# Tuning a nanobody against a glutamate methylesterase

The target is a protein-glutamate methylesterase/protein-glutamine glutaminase from Actinomycetota, possibly a single domain of it.

Target: MVPKCRGRAAGAVTVLTVDDQDVFRTALRELIAATPGFEQAGEAASGAEAIERAAELEPDVVLLDVRMPGMDGIETARRLNRLARPPLVVLISLDPTAAPTTECGAATFVTKQELSTARLHAIWTAHDGGGRPS

Starting nanobody: QVQLQESGGGLVQAGGSLRLSCAASGSISSFFFVGWYRQAPGKQREFVAISFGGQDFGAGSVKGRFTISRDNAKNTVYLQMNSLEPEDTAVYYCNVFDDRDTYWGQGTQVTVSA

Computed backbone of the complex, before any changes:
């Protein structure tokens, strides 16, 4: 049985990574490059930049750090969810207690320690298996 | 605060090997992200190898030749450097990252002669 494919731009799953720290953005870039079927759409160093880039790039996934100066990841997730084509938002943090306690539009929260090629693929598969709005 | 001390650098002939060590002391919240970077004279600092989330990544220029590893009991990160080439000449820095802070060592010089 072959499930009917939903539209998927350019074949690869596109990811926008958002973290205010350059060293960790480098790590995310390498993680995505090592994840089969995924590619980097862009990067952002702040919540405000993330919203602008997501509107422009229309990524499939946003990996979003919770703890950022100014607009934090929780508020950023809320605003991303209000875009015309909302991405799958995955919140990430070193601190497991940073997980949101109320709905913010994020699909899930993953600690930075648990983030891996396998976990990223699993998150997308769970989302894609439930259908991606067209 | 975390203090990082690199060692193991030096002068080596092309084709040789070196093992760099980076000992961490002080309060470390986790050892989940560790890395090695290098900076050659007149060049920008570049990533060499990182270990993150149980996964290791290496820059294309050193892939297959350099291996990052760690000994968590000793709070020490290693870089095994094999098949060294003159182009690997640089100051090598270790790096530890947690959610709020990035910590860097002072660097150790590696010089590879023809």
């Amino acid at each position: 049985m072959v499930p009917k494919c939903r539209g998927r731009a350019a074949g690869a799953v596109t990811v926008l990574t958002v973290d205010d720290q350059d060293v960790f953005r480098t790590a995310l870039r390498e993680l995505i490059a090592a994840t089969p079927g995924f590619e980097q759409a862009g990067e952002a160093a702040s919540g405000a930049e993330a919203i602008e880039r997501a509107a422009e790039l229309e990524p499939d996934v946003v990996l979003l750090d919770v703890r950022m100066p100014g607009m934090d990841g929780i508020e950023t997730a809320r605003r991303l969810n209000r875009l015309a084509r909302p991405p799958l938002v995955v919140l990430i943090s070193l601190d497991p207690t940073a997980a949101p306690t109320t709905e913010c539009g994020a699909a899930t929260f993953v600690t930075k320690q648990e983030l891996s090629t396998a976990r990223l693929h699993a998150i997308w598969t769970a989302h894609d298996g439930g259908g991606r709005p067209s | 605060q975390v203090q990082l001390q690199e060692s193991g650098g030096g002068l080596v002939q092309a084709g040789g090997s070196l093992r760099l060590s980076c000992a961490a002391s002080g309060s470390i919240s986790s050892f989940f992200f560790v890395g090695w970077y290098r900076q050659a004279p007149g060049k920008q600092r570049e990533f060499v190898a990182i270990s993150f989330g149980g996964q290791d990544f290496g820059a294309g220029s050193v892939k297959g030749r350099f291996t990052i590893s760690r000994d968590n009991a000793k709070n020490t990160v290693y870089l095994q450097m094999n098949s060294l080439e003159p182009e690997d000449t640089a100051v090598y820095y270790c790096n530890v990252f947690d959610d709020r802070d990035t910590y860097w060592g002072q660097g150790t010089q590696v010089t590879v002669s023809a």

The site spans a helical stretch of the target from D22 to A34, with Q21, L94 and residues K112 to T117 nearby. Numbering runs sequentially along each chain, without an antibody scheme. Mutations are always in the nanobody, and the residues they touch are the target's. All structures and effects on binding come from a prediction model's view of the interface, not from measurement.

## I50L/G58A/R100S

Problem: Nanobody I50 rests on target A27 and E30, G58 has no steady contact, and R100's backbone hydrogen-bonds to Q21. How does I50L/G58A/R100S compare with the start?

Solution: Predicted affinity rises, making this the current lead. L50 covers T26 and A27, while A58 grazes E30 and S100 grazes Q21. Leucine may fit the helix better, but no mutation is tested alone.

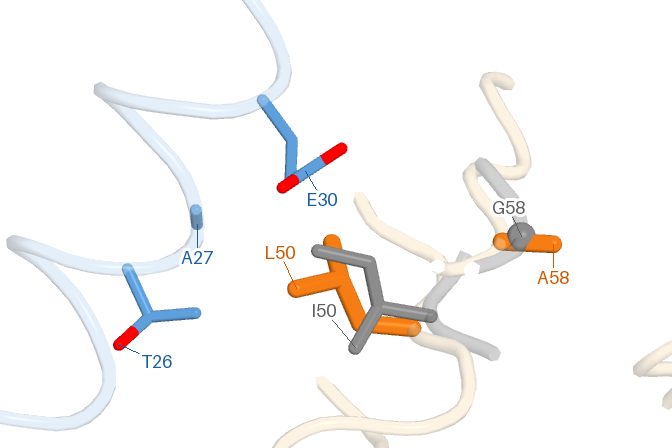
I50L and G58A beside target T26, A27 and E30, with old side chains gray, new ones orange and target residues blue. These views use one predicted model apiece and draw its polar contacts as dashes; only those that persist from model to model count as bonds in the text.

## F33E/L50F/D99W

Problem: F33 touches V23, F24 and A27, and L50 touches T26 and A27. D99 salt-bridges to K112, hydrogen-bonds to S93 and meets L94, near the like-charged D65. What does F33E/L50F/D99W do?

Solution: Computed binding drops sharply, and the model cannot place the nanobody reliably. A charge against a hydrophobic patch is one plausible cause, added bulk another.

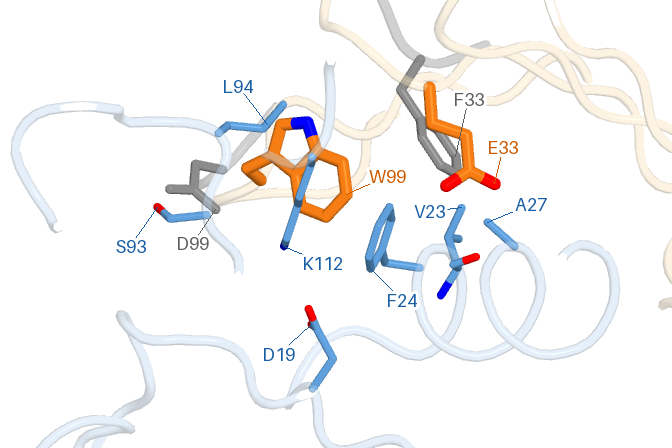
D99W and F33E, laid onto the earlier pose, near target V23, F24 and K112.

## F33Y

Problem: F33 lies against V23, F24 and A27. What happens when F33Y adds a hydroxyl?

Solution: Predicted binding is stronger, and the mutation is kept. Y33 holds V23 and A27, and CDR3 gains contacts: F97 with V23, D98's backbone with Q21, and D99 with R67. The benefit may come indirectly, through how that loop settles.

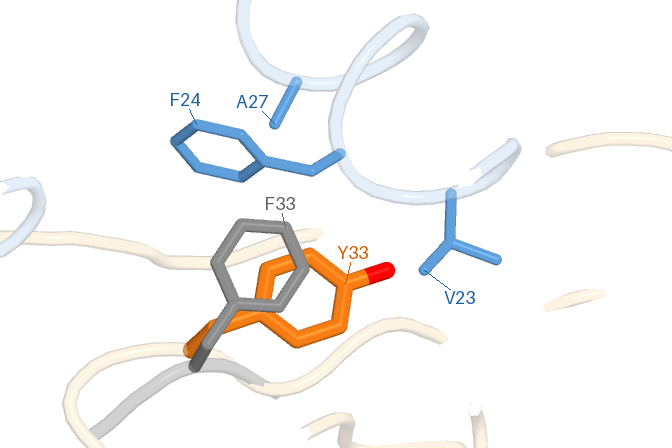
F33Y with target V23, F24 and A27.

## Y33V/G53R/D101T

Problem: Y33 covers V23 and A27, G53 skims Q113, and D101 skims Q21. How does Y33V/G53R/D101T fare?

Solution: It scores far below the current lead. V33 keeps both partners and R53 reaches Q113, but T101 loses contact. Hydrogen bonds from Q55 to T117's backbone and from D98 to Q21 disappear, suggesting a wider disturbance.

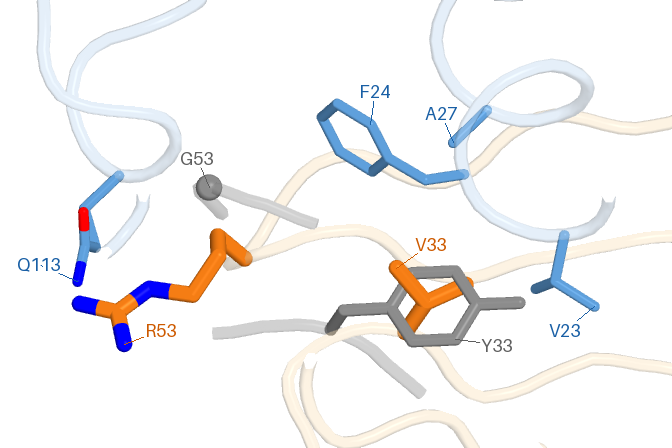
Y33V and G53R with target V23, A27 and Q113.

## F32L/Q55L/F97L

Problem: F32 meets L94, K112 and Q113. Q55 hydrogen-bonds to the backbone of L115 and T117, while F97 covers Q21, V23, F24 and L94. What follows from F32L/Q55L/F97L?

Solution: Predicted affinity falls steeply. L32 adds F24, but L97 keeps only F24 and L55 just brushes T117. A leucine side chain cannot form glutamine's hydrogen bonds, which probably contributes.

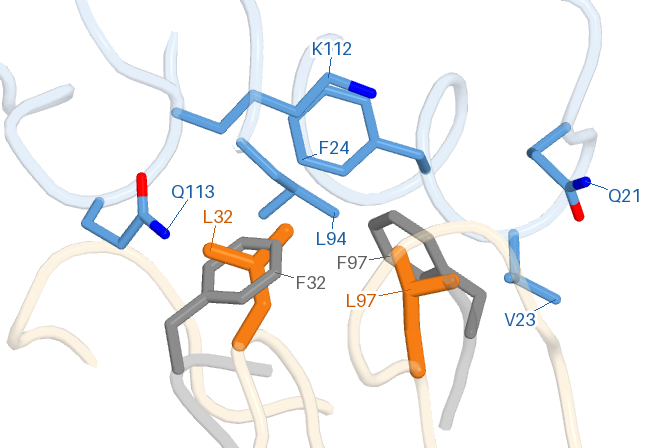
F97L and F32L with target V23, F24, L94 and Q113.

## F97L/D98Y/T102E

Problem: F97 spans Q21, V23, F24 and L94. D98's backbone and T102 both hydrogen-bond to Q21, and T102 also touches V23. Where does F97L/D98Y/T102E land?

Solution: Computed binding is essentially unchanged, so the current lead stays. L97 retains V23 and F24, E102 retains V23, and Y98 has no steady partner. A new bond from S100's backbone to Q21 may offset the losses.

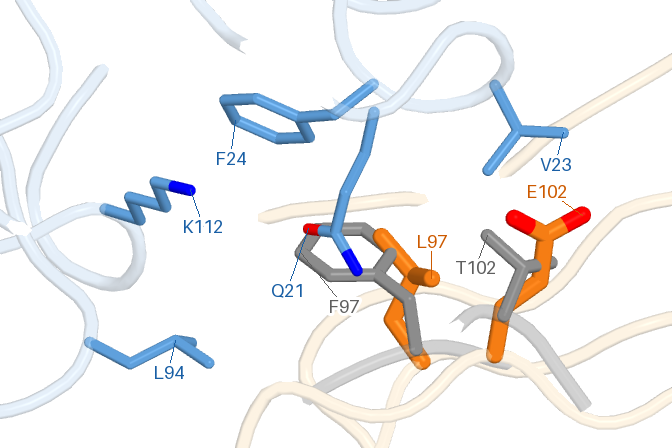
F97L and T102E with target Q21, V23 and F24.

## F32L/L50Y/F52L

Problem: F32 touches L94, K112 and Q113, L50 touches T26 and A27, and F52 sits among F24, A27, L31 and L115. What is the effect of F32L/L50Y/F52L?

Solution: The predicted effect is strongly negative, with no dependable pose. Removing the central ring at 52 while enlarging nearby position 50 may spoil the fit.

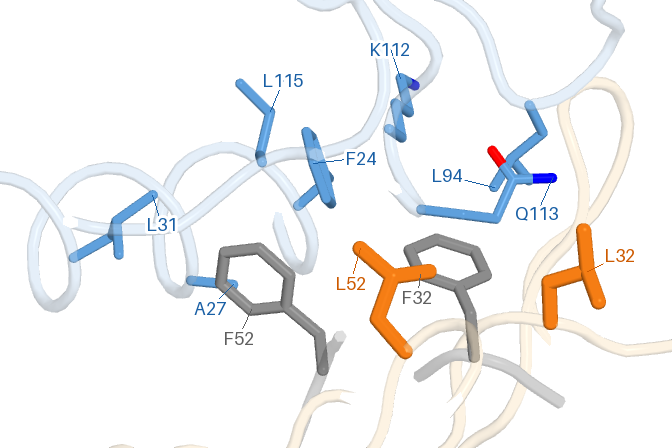
F52L and F32L with target F24, L31, L94 and L115.

## Y33F/D99E/T102H

Problem: Y33 contacts V23 and A27, D99 contacts R67 and L94, and T102 hydrogen-bonds to Q21. How does Y33F/D99E/T102H score?

Solution: It scores well below the current lead. F33 keeps both partners, but E99 and H102 make only glancing contacts, and Q55 loses L115 and S116. Undoing the helpful F33Y likely explains part of the drop.

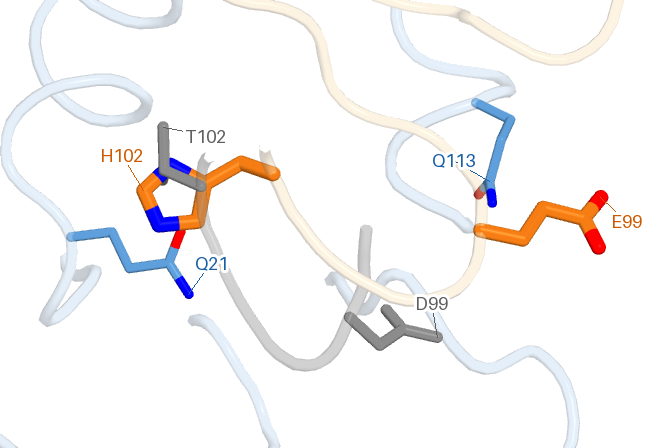
D99E and T102H near target Q21 and Q113, with the old binder laid onto the new pose.

## F32L/F97L/D99E

Problem: F32, F97 and D99 all touch L94, and F97 also covers Q21, V23 and F24. What does F32L/F97L/D99E bring?

Solution: Predicted binding is weaker. L32 gains F24, L97 retains only F24, and E99 skims Q21 and L94. Though unmutated, Q55 lets go of L115 through T117, so the nanobody may have shifted.

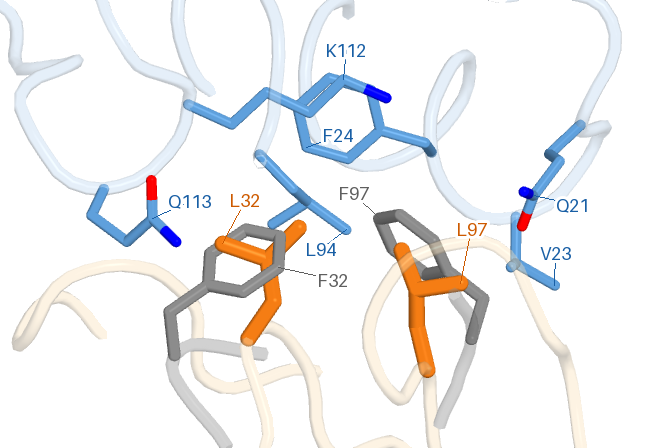
F32L and F97L with target F24, L94, K112 and Q113.

## D98H

Problem: D98 reaches Q21 through a backbone hydrogen bond. Does the side-chain swap D98H matter?

Solution: Computed binding goes down. H98 makes no steady contact, Y37 and F97 lose V23, and D99 loses R67, although Y33 gains F24 and F52 gains L28. The side chain may influence CDR3's shape.

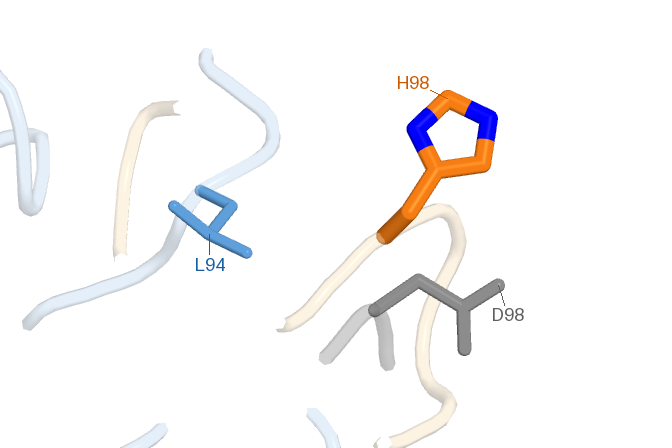
D98H near target L94.

## Y33I/L50F/F97Y

Problem: Y33 lies on V23 and A27, L50 on T26 and A27, and F97 on Q21, V23, F24 and L94. How does Y33I/L50F/F97Y do?

Solution: Predicted affinity falls a long way. Y97 hydrogen-bonds to K112 but gives up L94, I33 touches only F24, and F50 trades T26 for E30. The new bond apparently cannot make up for the altered packing.

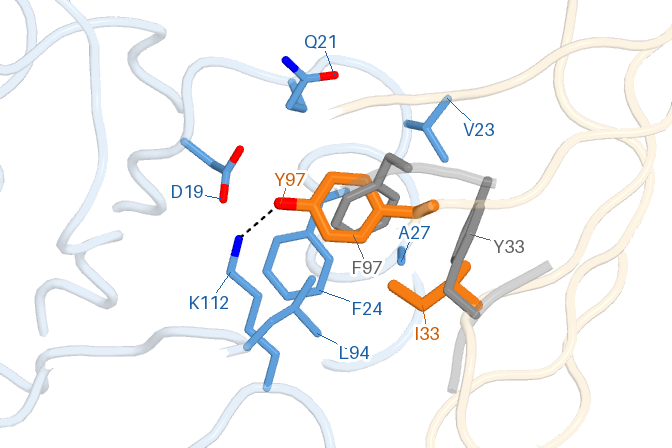
F97Y and Y33I with target V23, F24, L94 and K112.

## F57W

Problem: F57 rests against E30, L31 and A34. What does the larger ring of F57W do?

Solution: Predicted binding is much weaker. W57 keeps these partners and adds a hydrogen bond to E30's backbone, yet Q55 loses L115, S116 and T117. The extra bulk probably displaces CDR2.

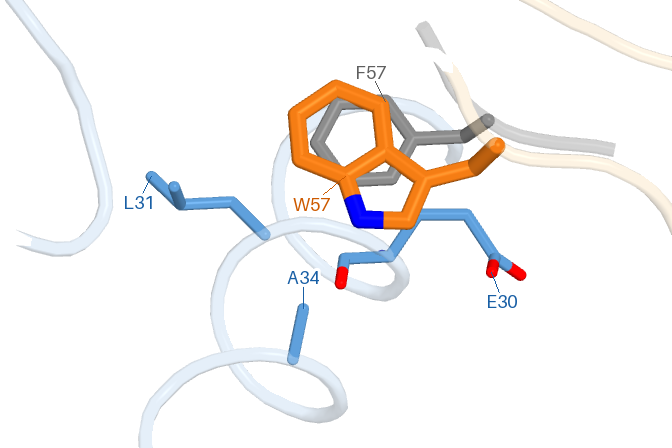
F57W with target E30, L31 and A34.

## F32V/D98H/D99G

Problem: F32 meets L94, K112 and Q113, D98's backbone bonds to Q21, and D99 touches R67 and L94. How does F32V/D98H/D99G compare?

Solution: Computed binding goes up, and this candidate becomes the current lead. V32 keeps its partners, while H98 and G99 have no steady ones. Y33 trades A27 for F24, and F52 trades L31 for L28 and K112. Since D98H alone scores lower, the gain presumably needs V32, G99 or both, perhaps because smaller residues ease the fit.

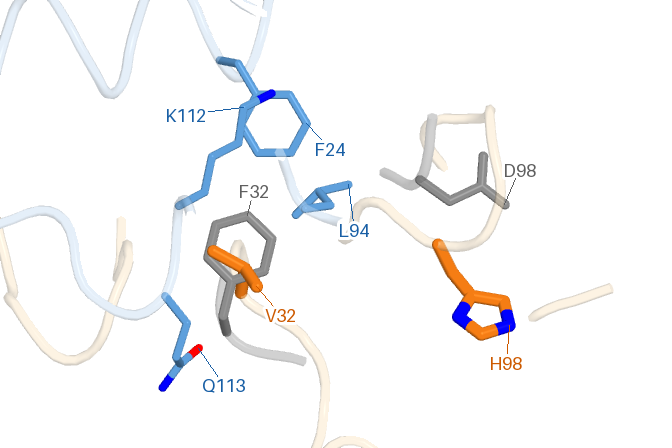
F32V and D98H with target L94, K112 and Q113.

## F52M/N95Y/T102K

Problem: F52 now sits among F24, A27, L28 and K112. N95 brushes V23, and T102 brushes Q21 and V23. What comes of F52M/N95Y/T102K?

Solution: The candidate scores far below the current lead, and its placement is uncertain. Flexible methionine may substitute poorly for the ring, though either other mutation could be responsible.

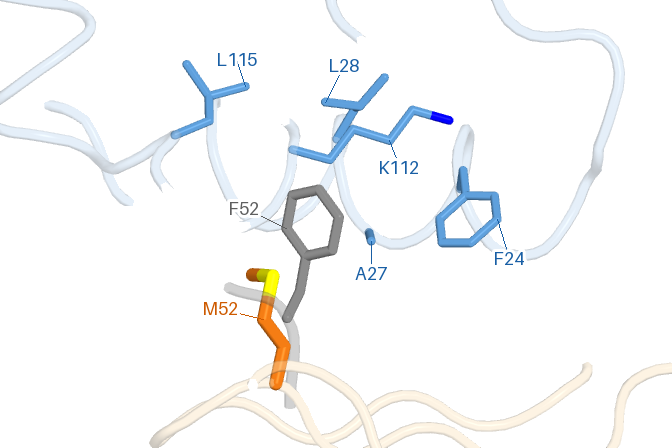
F52M with target F24, A27, L28 and K112.

## F52W

Problem: F52 contacts F24, A27, L28 and K112. How does F52W fare on its own?

Solution: The predicted effect is large and negative. W52 reaches L31 and L115 and hydrogen-bonds to K112's backbone, but leaves F24. V32 loses K112, L50 loses T26 and F97 loses V23, suggesting that the bigger ring pushes other residues away.

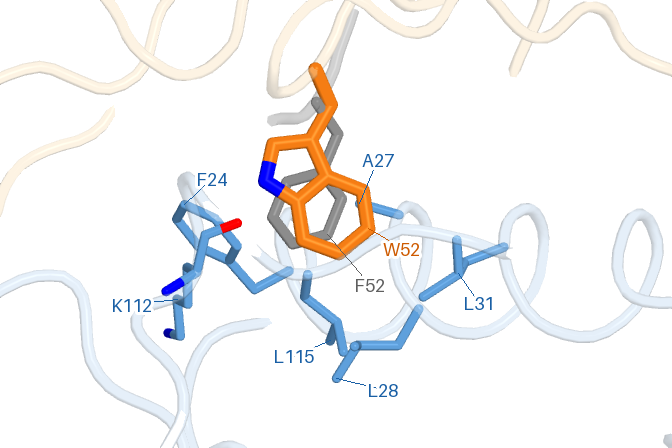
F52W with target F24, L28, L31, K112 and L115.

## Y33G/N95P/F97R

Problem: Y33 and F97 share V23 and F24, and N95 grazes V23. What happens with Y33G/N95P/F97R?

Solution: Computed binding plunges, and no reliable pose emerges. The hydrophobic patch probably misses both rings, and proline may also distort the base of CDR3.

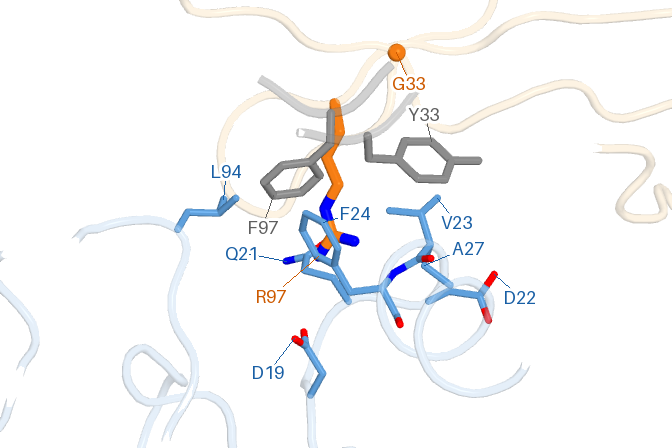
F97R and Y33G, laid onto the earlier pose, near target V23, F24 and L94.

## Y33L/L50I/F97L

Problem: Y33 covers V23 and F24, L50 covers T26 and A27, and F97 covers Q21, V23, F24 and L94. What does Y33L/L50I/F97L do?

Solution: Predicted affinity falls substantially. L33 touches V23 and A27, I50 only A27, and L97 only F24, while F52 swaps L28 and K112 for L31 and L115. Together, these aliphatic side chains seem to cover the site less well.

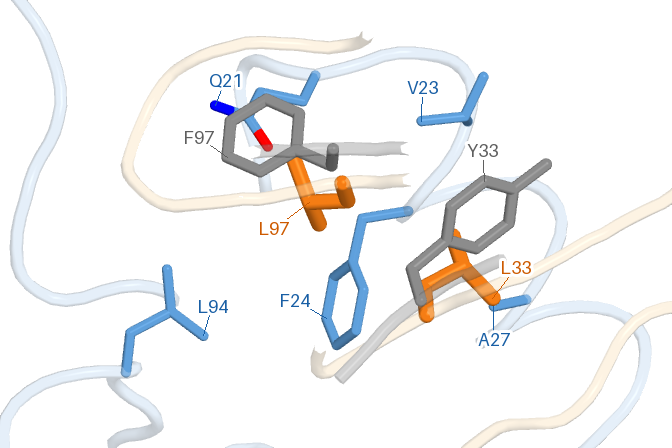
F97L and Y33L with target V23, F24, A27 and L94.

## What this target wants

The best design carries F32V/F33Y/I50L/G58A/D98H/D99G/R100S. It scores far above the start, with a confidently predicted interface.

Final nanobody: QVQLQESGGGLVQAGGSLRLSCAASGSISSFVYVGWYRQAPGKQREFVALSFGGQDFAAGSVKGRFTISRDNAKNTVYLQMNSLEPEDTAVYYCNVFHGSDTYWGQGTQVTVSA

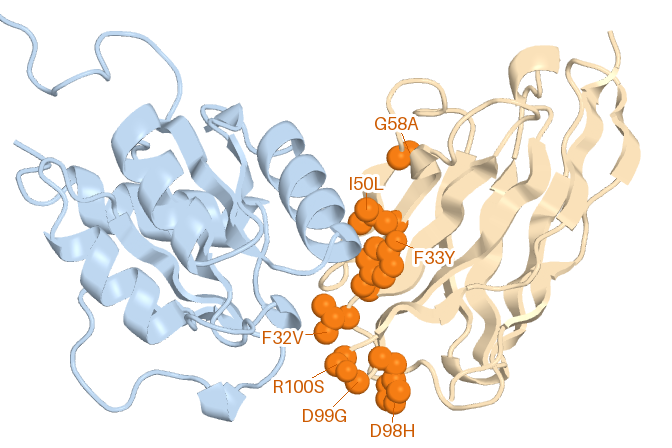
The final complex, with the target pale blue, the nanobody pale orange and side chains that differ from the start as orange spheres.

The predictions favor aromatic cover for the target's V23 and F24, from tyrosine at nanobody position 33 and phenylalanine at 97, although leucine at 97 is tolerated in one combination. Phenylalanine suits 52, against F24, A27 and L28, and 57, against L31 and A34. Framework F47 and a leucine at 50 cover the helix around T26, while Q55 supplies hydrogen bonds to the backbone of L115 and T117. Valine at 32, beside L94, and glycine at 99 are favored as a set with H98.

The predictions argue against tryptophan at 52 or 57, where a new hydrogen bond comes at the cost of other contacts. Candidates with a ring at 50, leucine at 32 or a nonaromatic residue at 33 also score lower, though always alongside other mutations.